Review of an antibody Fv designed against a Bacillales NUDIX hydrolase

The starting design was an antibody Fv that lay across the strands and adjoining loops of a NUDIX hydrolase from Bacillales. All structures and binding effects described here were computed, not measured.

Target: MEYIQNMRKLIGHETLFTVGCGVMIVQNDELLLQHRIDEDSWCIPGGVMELGETFEETAKREALEETGLSIDRMELFGMYSGEDCYAEYSNGDKVYSVQVIFSAHSITGKLLQKGEESR

Starting design: VH: QVQLVESGAEVKKPGSSVKVSCKASGGTFGSSAISWVRQAPGQGPEWMGGIATKRGRIKYAPKFQGRVTITADDFAGTVYMELSSLRSEDTAMYYCAKRDVNIALAGLDVWGKGTTVTVSS VL: QSVLTQPPSVSAAPGQKVTISCSGSSSNLLGLLVSWYQQLPGTAPKLLIYDAKKRPSGIPDRFSGSKSGTSATLGITGLQTGDEADYYCGTDPIGSFLKRVFGGGTKLTVL

Modelled complex:
């Protein structure tokens, strides 16, 4: 991630403020999750907003990169901020990541063989 | 299946700190994320925070942010939780528990036996 | 802060059936892990159900789970006196923006 890498060069381990955008893709009451092996977590498609992007552009870009799916129509599900969005890493990096989450309503494309989902 | 063992029970004064360890049988946590959960007498479990051991990503419950520190020694197969500025309300059973990171939507499938921290004057 | 709501107690006779509910806001239960834990007196919690309805190895099929909307249900059939315990629902976070939350618990009495 270009934004995060550039910011770490400037501020080191000081607390970084980011905006994360994600999209919930649900079919037949099943939510698409992907396994992020290097973070040992399962999460919805998404990632950090780059400079100049809208929330929607970030969510669509990350979904396409991670799943191969193009989101044709989506709506805002919720926004999350504050202490619930705080994380630390063993290397001393600290982050507050505001989360903007969408629900997908119309998608196209073929799912890459990646994460597993359940619901 | 891995077993989790917390360090022994402790009695502490208000204003002090406690550091509890959690050790995995067989020496490593493998593909696990470790959580610390406490349970005051007569109450339900309360998640305090957790660590994904592979990258060392650490999250804290907002209630404990600033008072709790979670660290890990992956070589020793040990995770630590330190709670500072203790008060009588921190008297509880403290558990470590794990989740298998390779299973989507897994719960906390292995729990330690727990260790009591008592805070009294 | 989000809270999972459970009835404080339920009771039934041996051999009967009981259900325990768990409800919360959309952000706690939408697409999330819904797990159920049994805590026998003097012991650590034990995972009964994950992913709303899946049983770990060693959990008998008389324990079942379901989910609808922002509500989840634990079902226990063929009640035994050994089932007398506290039962908790819980969520797992998806990613870094959702927190792990437990319900307040339900005491099951087998009379």
């Amino acid at each position: 991630m270009e934004y995060i890498q550039n910011m770490r060069k400037l501020i080191g381990h000081e607390t970084l403020f980011t905006v994360g955008c994600g999209v919930m893709i649900v079919q037949n009451d099943e939510l698409l999750l992907q396994h992020r092996i290097d973070e040992d977590s399962w999460c919805i498609p998404g990632g950090v907003m780059e400079l100049g992007e809208t929330f929607e552009e970030t969510a669509k870009r990350e979904a396409l990169e991670e799943t191969g799916l193009s989101i044709d129509r989506m709506e805002l599900f919720g926004m999350y901020s504050g202490e619930d969005c705080y994380a630390e890493y063993s290397n001393g990096d600290k982050v507050y990541s505001v989360q903007v989450i969408f629900s997908a309503h119309s998608i196209t494309g073929k799912l890459l063989q990646k994460g597993e989902e359940s619901r | 299946q891995v077993q989790l063992v917390e360090s022994g029970a402790e009695v502490k004064k208000p204003g002090s700190s406690v550091k509890v360890s959690c050790k995995a049988s067989g020496g490593t946590f493998g593909s696990s994320a470790i959580s610390w959960v406490r349970q005051a007498p007569g109450q339900g479990p309360e998640w305090m925070g957790g660590i994904a051991t592979k990258r060392g990503r650490i999250k804290y419950a907002p209630k404990f942010q600033g008072r709790v520190t979670i660290t890990a020694d992956d070589f020793a197969g040990t995770v630590y939780m330190e709670l500072s500025s203790l008060r009588s309300e921190d008297t509880a059973m403290y558990y470590c528990a794990k989740r298998d990171v390779n299973i989507a939507l897994a719960g906390l499938d292995v729990w330690g036996k727990g260790t009591t921290v008592t805070v009294s004057s | 802060q989000s809270v999972l709501t459970q009835p404080p107690s339920v009771s039934a006779a041996p051999g009967q059936k009981v259900t325990i509910s768990c409800s919360g806001s959309s952000s706690n239960l939408l697409g999330l892990l819904v797990s159920w834990y049994q805590q026998l007196p003097g012991t650590a919690p034990k995972l009964l159900i994950y992913d709303a309805k899946k049983r770990p190895s060693g959990i008998p099929d008389r324990f079942s789970g379901s989910k609808s909307g922002t509500s989840a249900t634990l079902g226990i059939t063929g009640l035994q006196t050994g089932d007398e315990a506290d039962y908790y629902c819980g969520t797992d976070p998806i990613g870094s923006f959702l927190k792990r939350v437990f319900g307040g618990g339900t005491k099951l009495t087998v009379l």

Numbering is sequential along each chain. Binder residues and edits carry VH or VL, and all other residues are the target's. CDR-H2 met the acidic Asp38–Glu39 loop and hydrogen-bonded to the backbone of Glu88 and Ser90. CDR-H3 lay against Asp40 and Trp42, while CDR-L3 covered Ile44, Tyr80 and Ile101. Each round was built on the reference, the best design up to that point.

Round 1 tried VH Gly56Asn + VL Lys99Glu. The glycine hydrogen-bonded to Ser90, and the lysine rested on Asp84. The pair was predicted to bind far more weakly than the start and was dropped. No reliable pose emerged, so repulsion between the new glutamate and Asp84 remained only a guess.

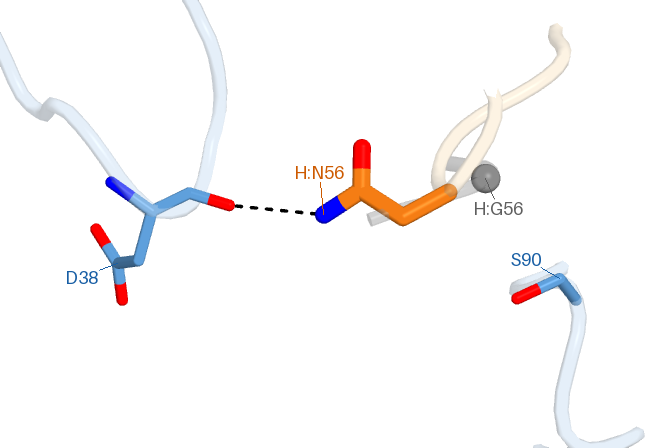
VH Gly56Asn with target Asp38 and Ser90, showing the old side chain in gray, the new one in orange and target residues in blue. In every panel, a dashed line is a polar contact in that particular model; the text goes by what most predictions agree on, which may be fewer bonds.

Round 2 tried VH Arg55Ser + VH Arg57Leu. Both arginines formed salt bridges with Glu39 and leaned on Tyr89. Modeling suggested that the binder gained affinity, and this became the reference. The serine hydrogen-bonded to the Asp38 backbone and, through its own backbone, to Asp40, while the leucine lay against Glu39 and Tyr89. A close fit may have been worth more than flexible, exposed salt bridges.

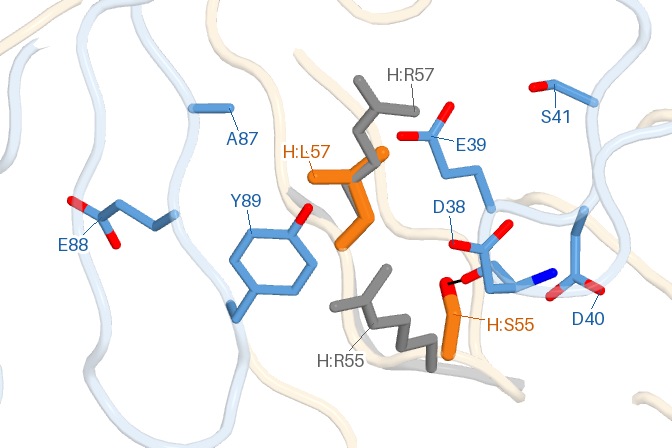
VH Arg55Ser + VH Arg57Leu with target Asp38, Glu39, Asp40 and Tyr89.

Round 3 tried VH Lys54Ile + VH Ala104Asp + VL Leu32Ser. The lysine grazed Asp40, the alanine touched Trp42, and the leucine had no lasting contact. Against the reference, the set raised predicted affinity and was carried forward. The isoleucine met Asp38, the aspartate stayed on Trp42 despite nearby Glu116, and the serine remained free. The pose shifted and VH Ala33 gained a backbone hydrogen bond to Asp40. That reseating may have helped, but no single edit could be credited.

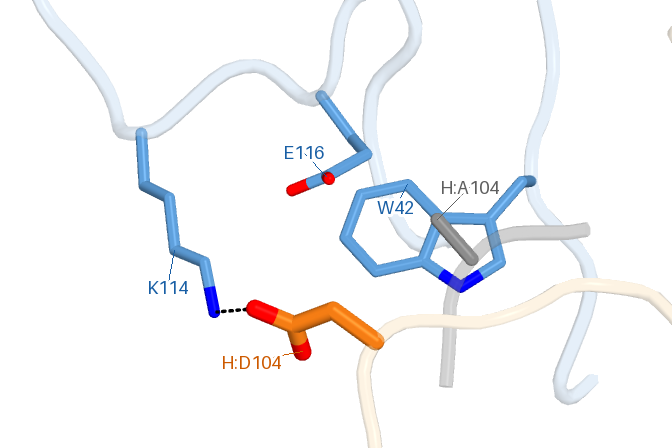
VH Ala104Asp with target Trp42, Lys114 and Glu116.

Round 4 tried VH Ala33Leu + VH Ile58Leu + VL Leu98Ile. The first two positions made backbone hydrogen bonds to Asp40 and Glu88 respectively, and the third brushed Tyr80, Gln99 and Ile101. Introducing these edits sharply lowered computed affinity, and they were discarded. Both bonds survived, but VL Ile98 lost touch and VH Gln65 left Glu83 and Tyr86. These modest changes did not readily explain so large a fall.

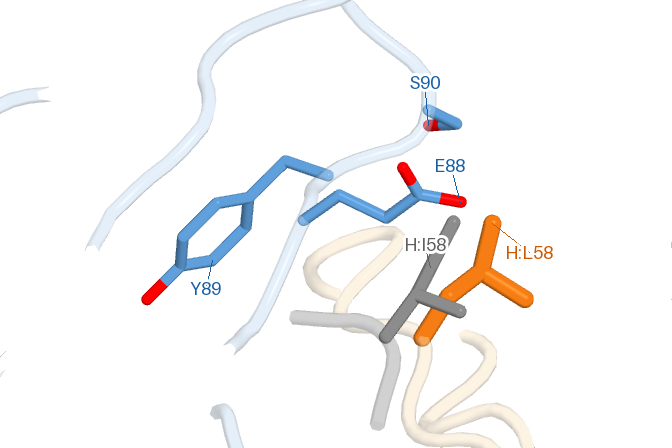
VH Ile58Leu with target Glu88, Tyr89 and Ser90.

Round 5 tried VH Ser55Glu + VH Arg99Ala + VL Leu30Asp. The serine held the Asp38 backbone, the arginine bonded to His35 and formed a salt bridge with Asp40, and the leucine touched Phe77. The model predicted a large loss in affinity, so the reference stood. All those contacts vanished and the pose moved. Removing a positive charge while adding two negative ones probably suited this acidic surface poorly.

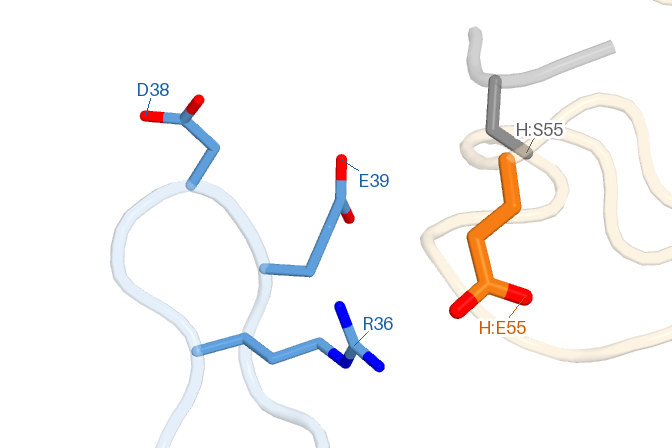
VH Ser55Glu with target Arg36, Asp38 and Glu39.

Round 6 tried VH Leu57Lys + VL Phe97Lys. The leucine lay on Glu39 and Tyr89, and the phenylalanine on Ala87, Val95, Ser97 and Gln99. Modeling suggested that the binder lost affinity, and neither edit was kept. VH Lys57 restored a salt bridge to Glu39, but VL Lys97 only skimmed Asp84. Vacating the ring's largely nonpolar site likely cost more than the charge pair returned.

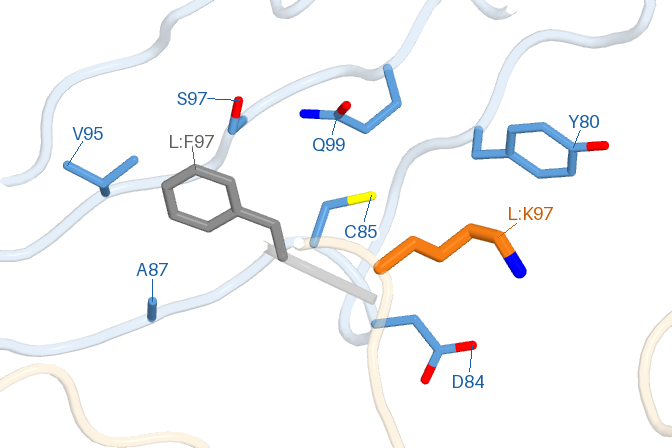
VL Phe97Lys with target Asp84, Ala87, Val95, Ser97 and Gln99.

Round 7 tried VH Asp104Met + VL Ser96Asp. The aspartate sat on Trp42 near Glu116, and the serine hydrogen-bonded to Glu39. Relative to the reference, predicted affinity fell steeply, and the pair was set aside. The methionine added contacts with Leu33, Ser118 and Arg119, but VL Asp96 held nothing and the shifted pose pulled VH Ala33 off Asp40. Repulsion from Glu39 or the methionine's reach could have displaced the binder.

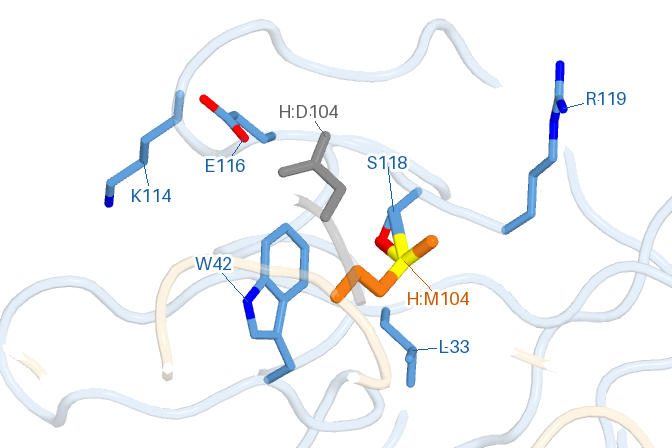
VH Asp104Met with target Leu33, Trp42, Glu116, Ser118 and Arg119.

Round 8 tried VH Ile54His alone, replacing a side chain that rested on Asp38. The edit left computed affinity about level, and isoleucine stayed. Histidine made the same contact, suggesting that the position did not require a hydrophobic residue.

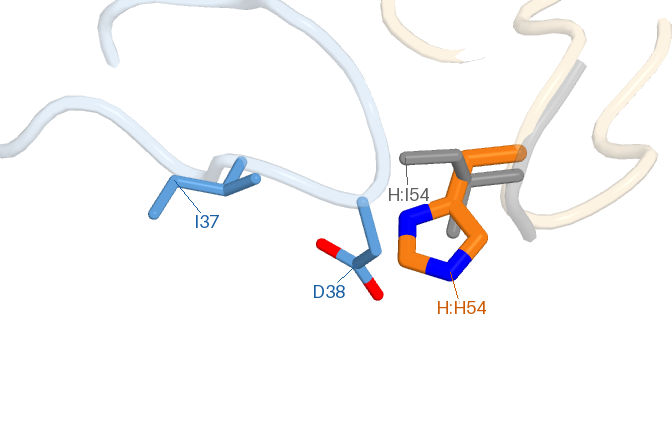
VH Ile54His with target Ile37 and Asp38.

Round 9 tried VH Gly56Leu alone, where the glycine shared a backbone hydrogen bond with Ser90. The binder was predicted to lose much of its affinity, so glycine was retained. Leucine kept the bond and added packing on Ser90, but VH Ala33 packed less on Asp40 and VH Gln65 left Glu83 and Tyr86. This particular side chain may have disturbed how VH sat, though the local contacts showed no fault.

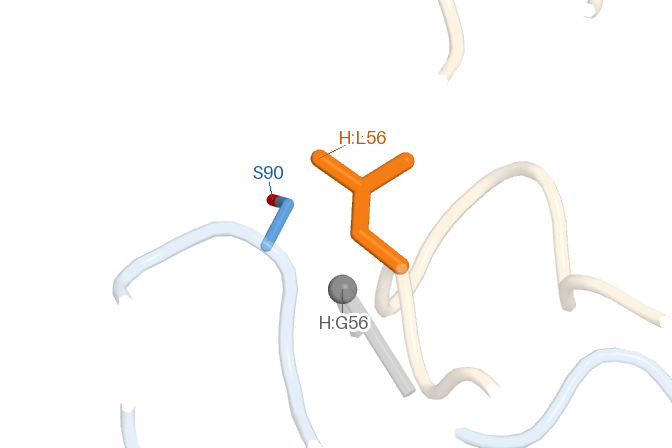
VH Gly56Leu with target Ser90.

Round 10 tried VH Ser55Asn + VL Pro93Asn. The serine made two kinds of hydrogen bond to the Asp38 backbone, and the proline grazed Trp42. Modeling indicated lower affinity, leaving the reference unchanged. VH Asn55 touched Asp38 without either bond, VL Asn93 made no stable contact, and VL Ile94 lost its backbone bond to Ile44. A poorer fit at the acidic loop and a looser CDR-L3 were both plausible causes.

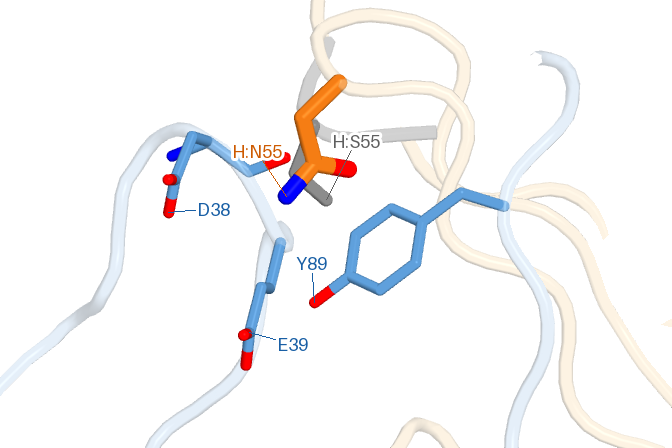
VH Ser55Asn with target Asp38, Glu39 and Tyr89.

Round 11 tried VL Gly95Ile alone, at a glycine that scarcely reached Trp42 and Cys43. Compared with the reference, the edit raised predicted affinity and was adopted. Isoleucine packed against Tyr80, Gln99 and Ile101, and VL Leu98 also settled on Tyr80. Filling this largely hydrophobic space apparently outweighed losing the hydrogen bond between VL Ser96 and Glu39.

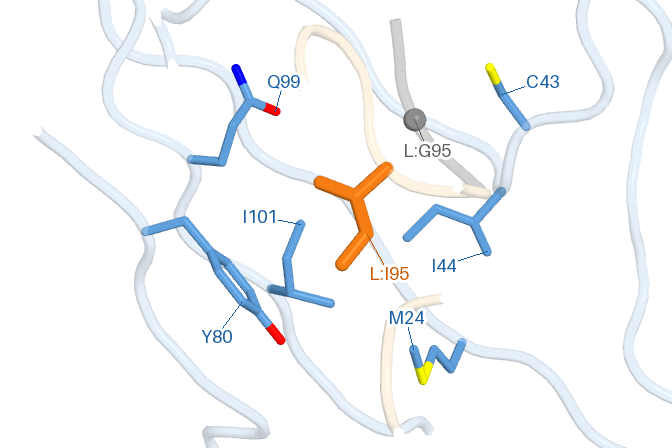
VL Gly95Ile with target Tyr80, Gln99 and Ile101.

Round 12 tried VH Gly56Arg + VH Asp104Glu + VL Gly31Ser. These positions respectively bonded to Ser90, touched Trp42, and brushed Met24 and Tyr80. Introducing the set kept modeled affinity roughly unchanged, and it was not adopted. Arginine retained the bond and packed on Ser90, glutamate stayed on Trp42, and serine met Tyr80. Glycine therefore seemed not to be essential at VH 56, although the other edits could have masked a cost.

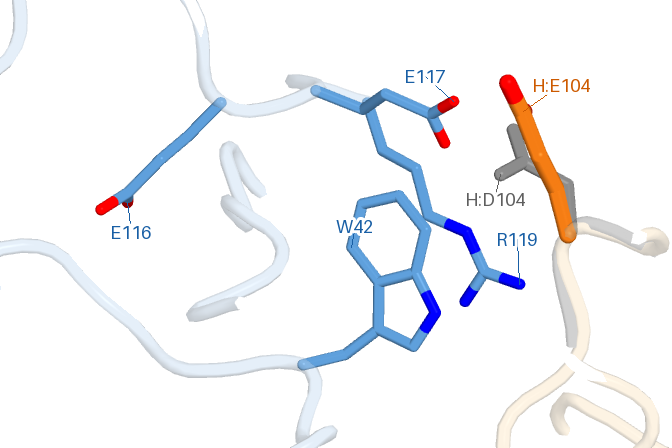
VH Asp104Glu with target Trp42, Glu116, Glu117 and Arg119.

Round 13 tried VH Ser31Asn + VH Ile54Lys + VL Leu30Phe. The serine skimmed Ile37 and Asp40, the isoleucine touched Asp38, and the leucine touched Phe77. The prediction was near parity, so the reference remained. Asparagine packed on Ile37, and the other two kept their partners, which suggested tolerant positions.

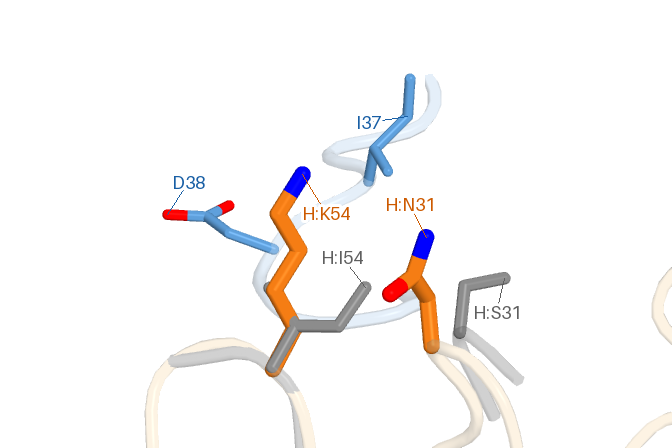
VH Ile54Lys + VH Ser31Asn with target Ile37 and Asp38.

Round 14 tried VH Ser32Gly + VL Ile94Pro. The serine lightly touched Asp40, while the isoleucine lay on target Leu33 and Ile44 and bonded to the Ile44 backbone. Modeling suggested that affinity was about retained, and the reference stood. Glycine still grazed Asp40, and proline packed on Leu33 and Cys43 with the backbone bond intact, probably preserving what mattered.

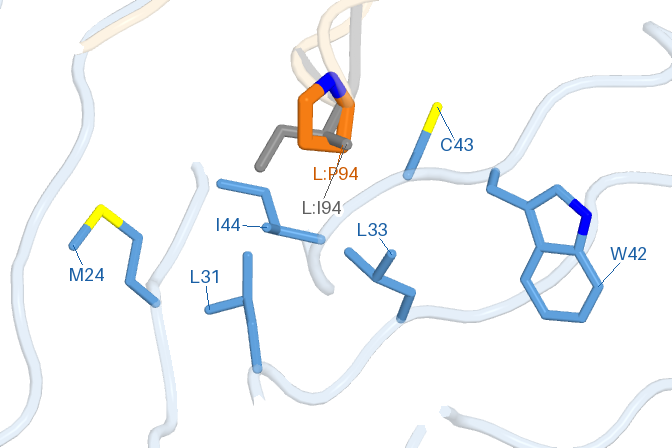
VL Ile94Pro with target Leu33, Cys43 and Ile44.

The best design was that of round 11, with a confidently modeled interface and far stronger predicted binding than the start. It carried VH Lys54Ile + VH Arg55Ser + VH Arg57Leu + VH Ala104Asp + VL Leu32Ser + VL Gly95Ile.

Final design: VH: QVQLVESGAEVKKPGSSVKVSCKASGGTFGSSAISWVRQAPGQGPEWMGGIATISGLIKYAPKFQGRVTITADDFAGTVYMELSSLRSEDTAMYYCAKRDVNIDLAGLDVWGKGTTVTVSS VL: QSVLTQPPSVSAAPGQKVTISCSGSSSNLLGSLVSWYQQLPGTAPKLLIYDAKKRPSGIPDRFSGSKSGTSATLGITGLQTGDEADYYCGTDPIISFLKRVFGGGTKLTVL

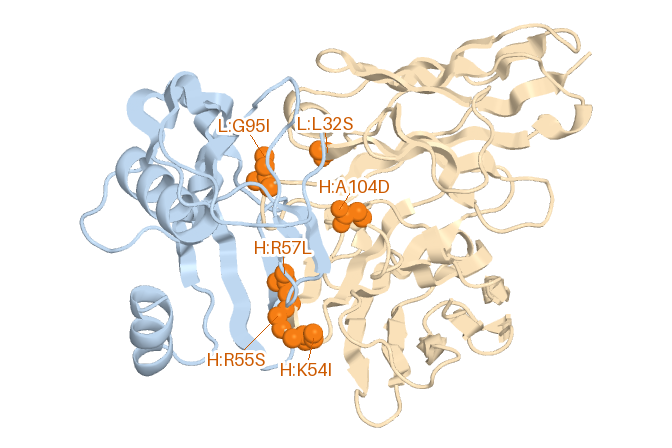
The whole final complex, with the target in pale blue, the binder in pale orange and side chains that differ from the start as orange spheres.

The predictions favored hydrophobic packing from CDR-L3, most clearly isoleucine at VL 95 against Tyr80, Gln99 and Ile101, alongside phenylalanine at VL 97 on Ala87 and Val95. At the acidic loop they favored a small hydrogen-bonding serine at VH 55, leucine at VH 57, and arginine at VH 99 paired with Asp40. Backbone bonds from VH 33, VH 56, VH 58 and VL 94 to Asp40, Ser90, Glu88 and Ile44 respectively completed the interface, while VH 54 accepted varied side chains. Leucine at VH 56 was the clearest thing to avoid. On evidence from combined edits only, the predictions also disfavored longer side chains at VH 55, lysine at VL 97, and new acids facing Asp38, Glu39 or Asp84.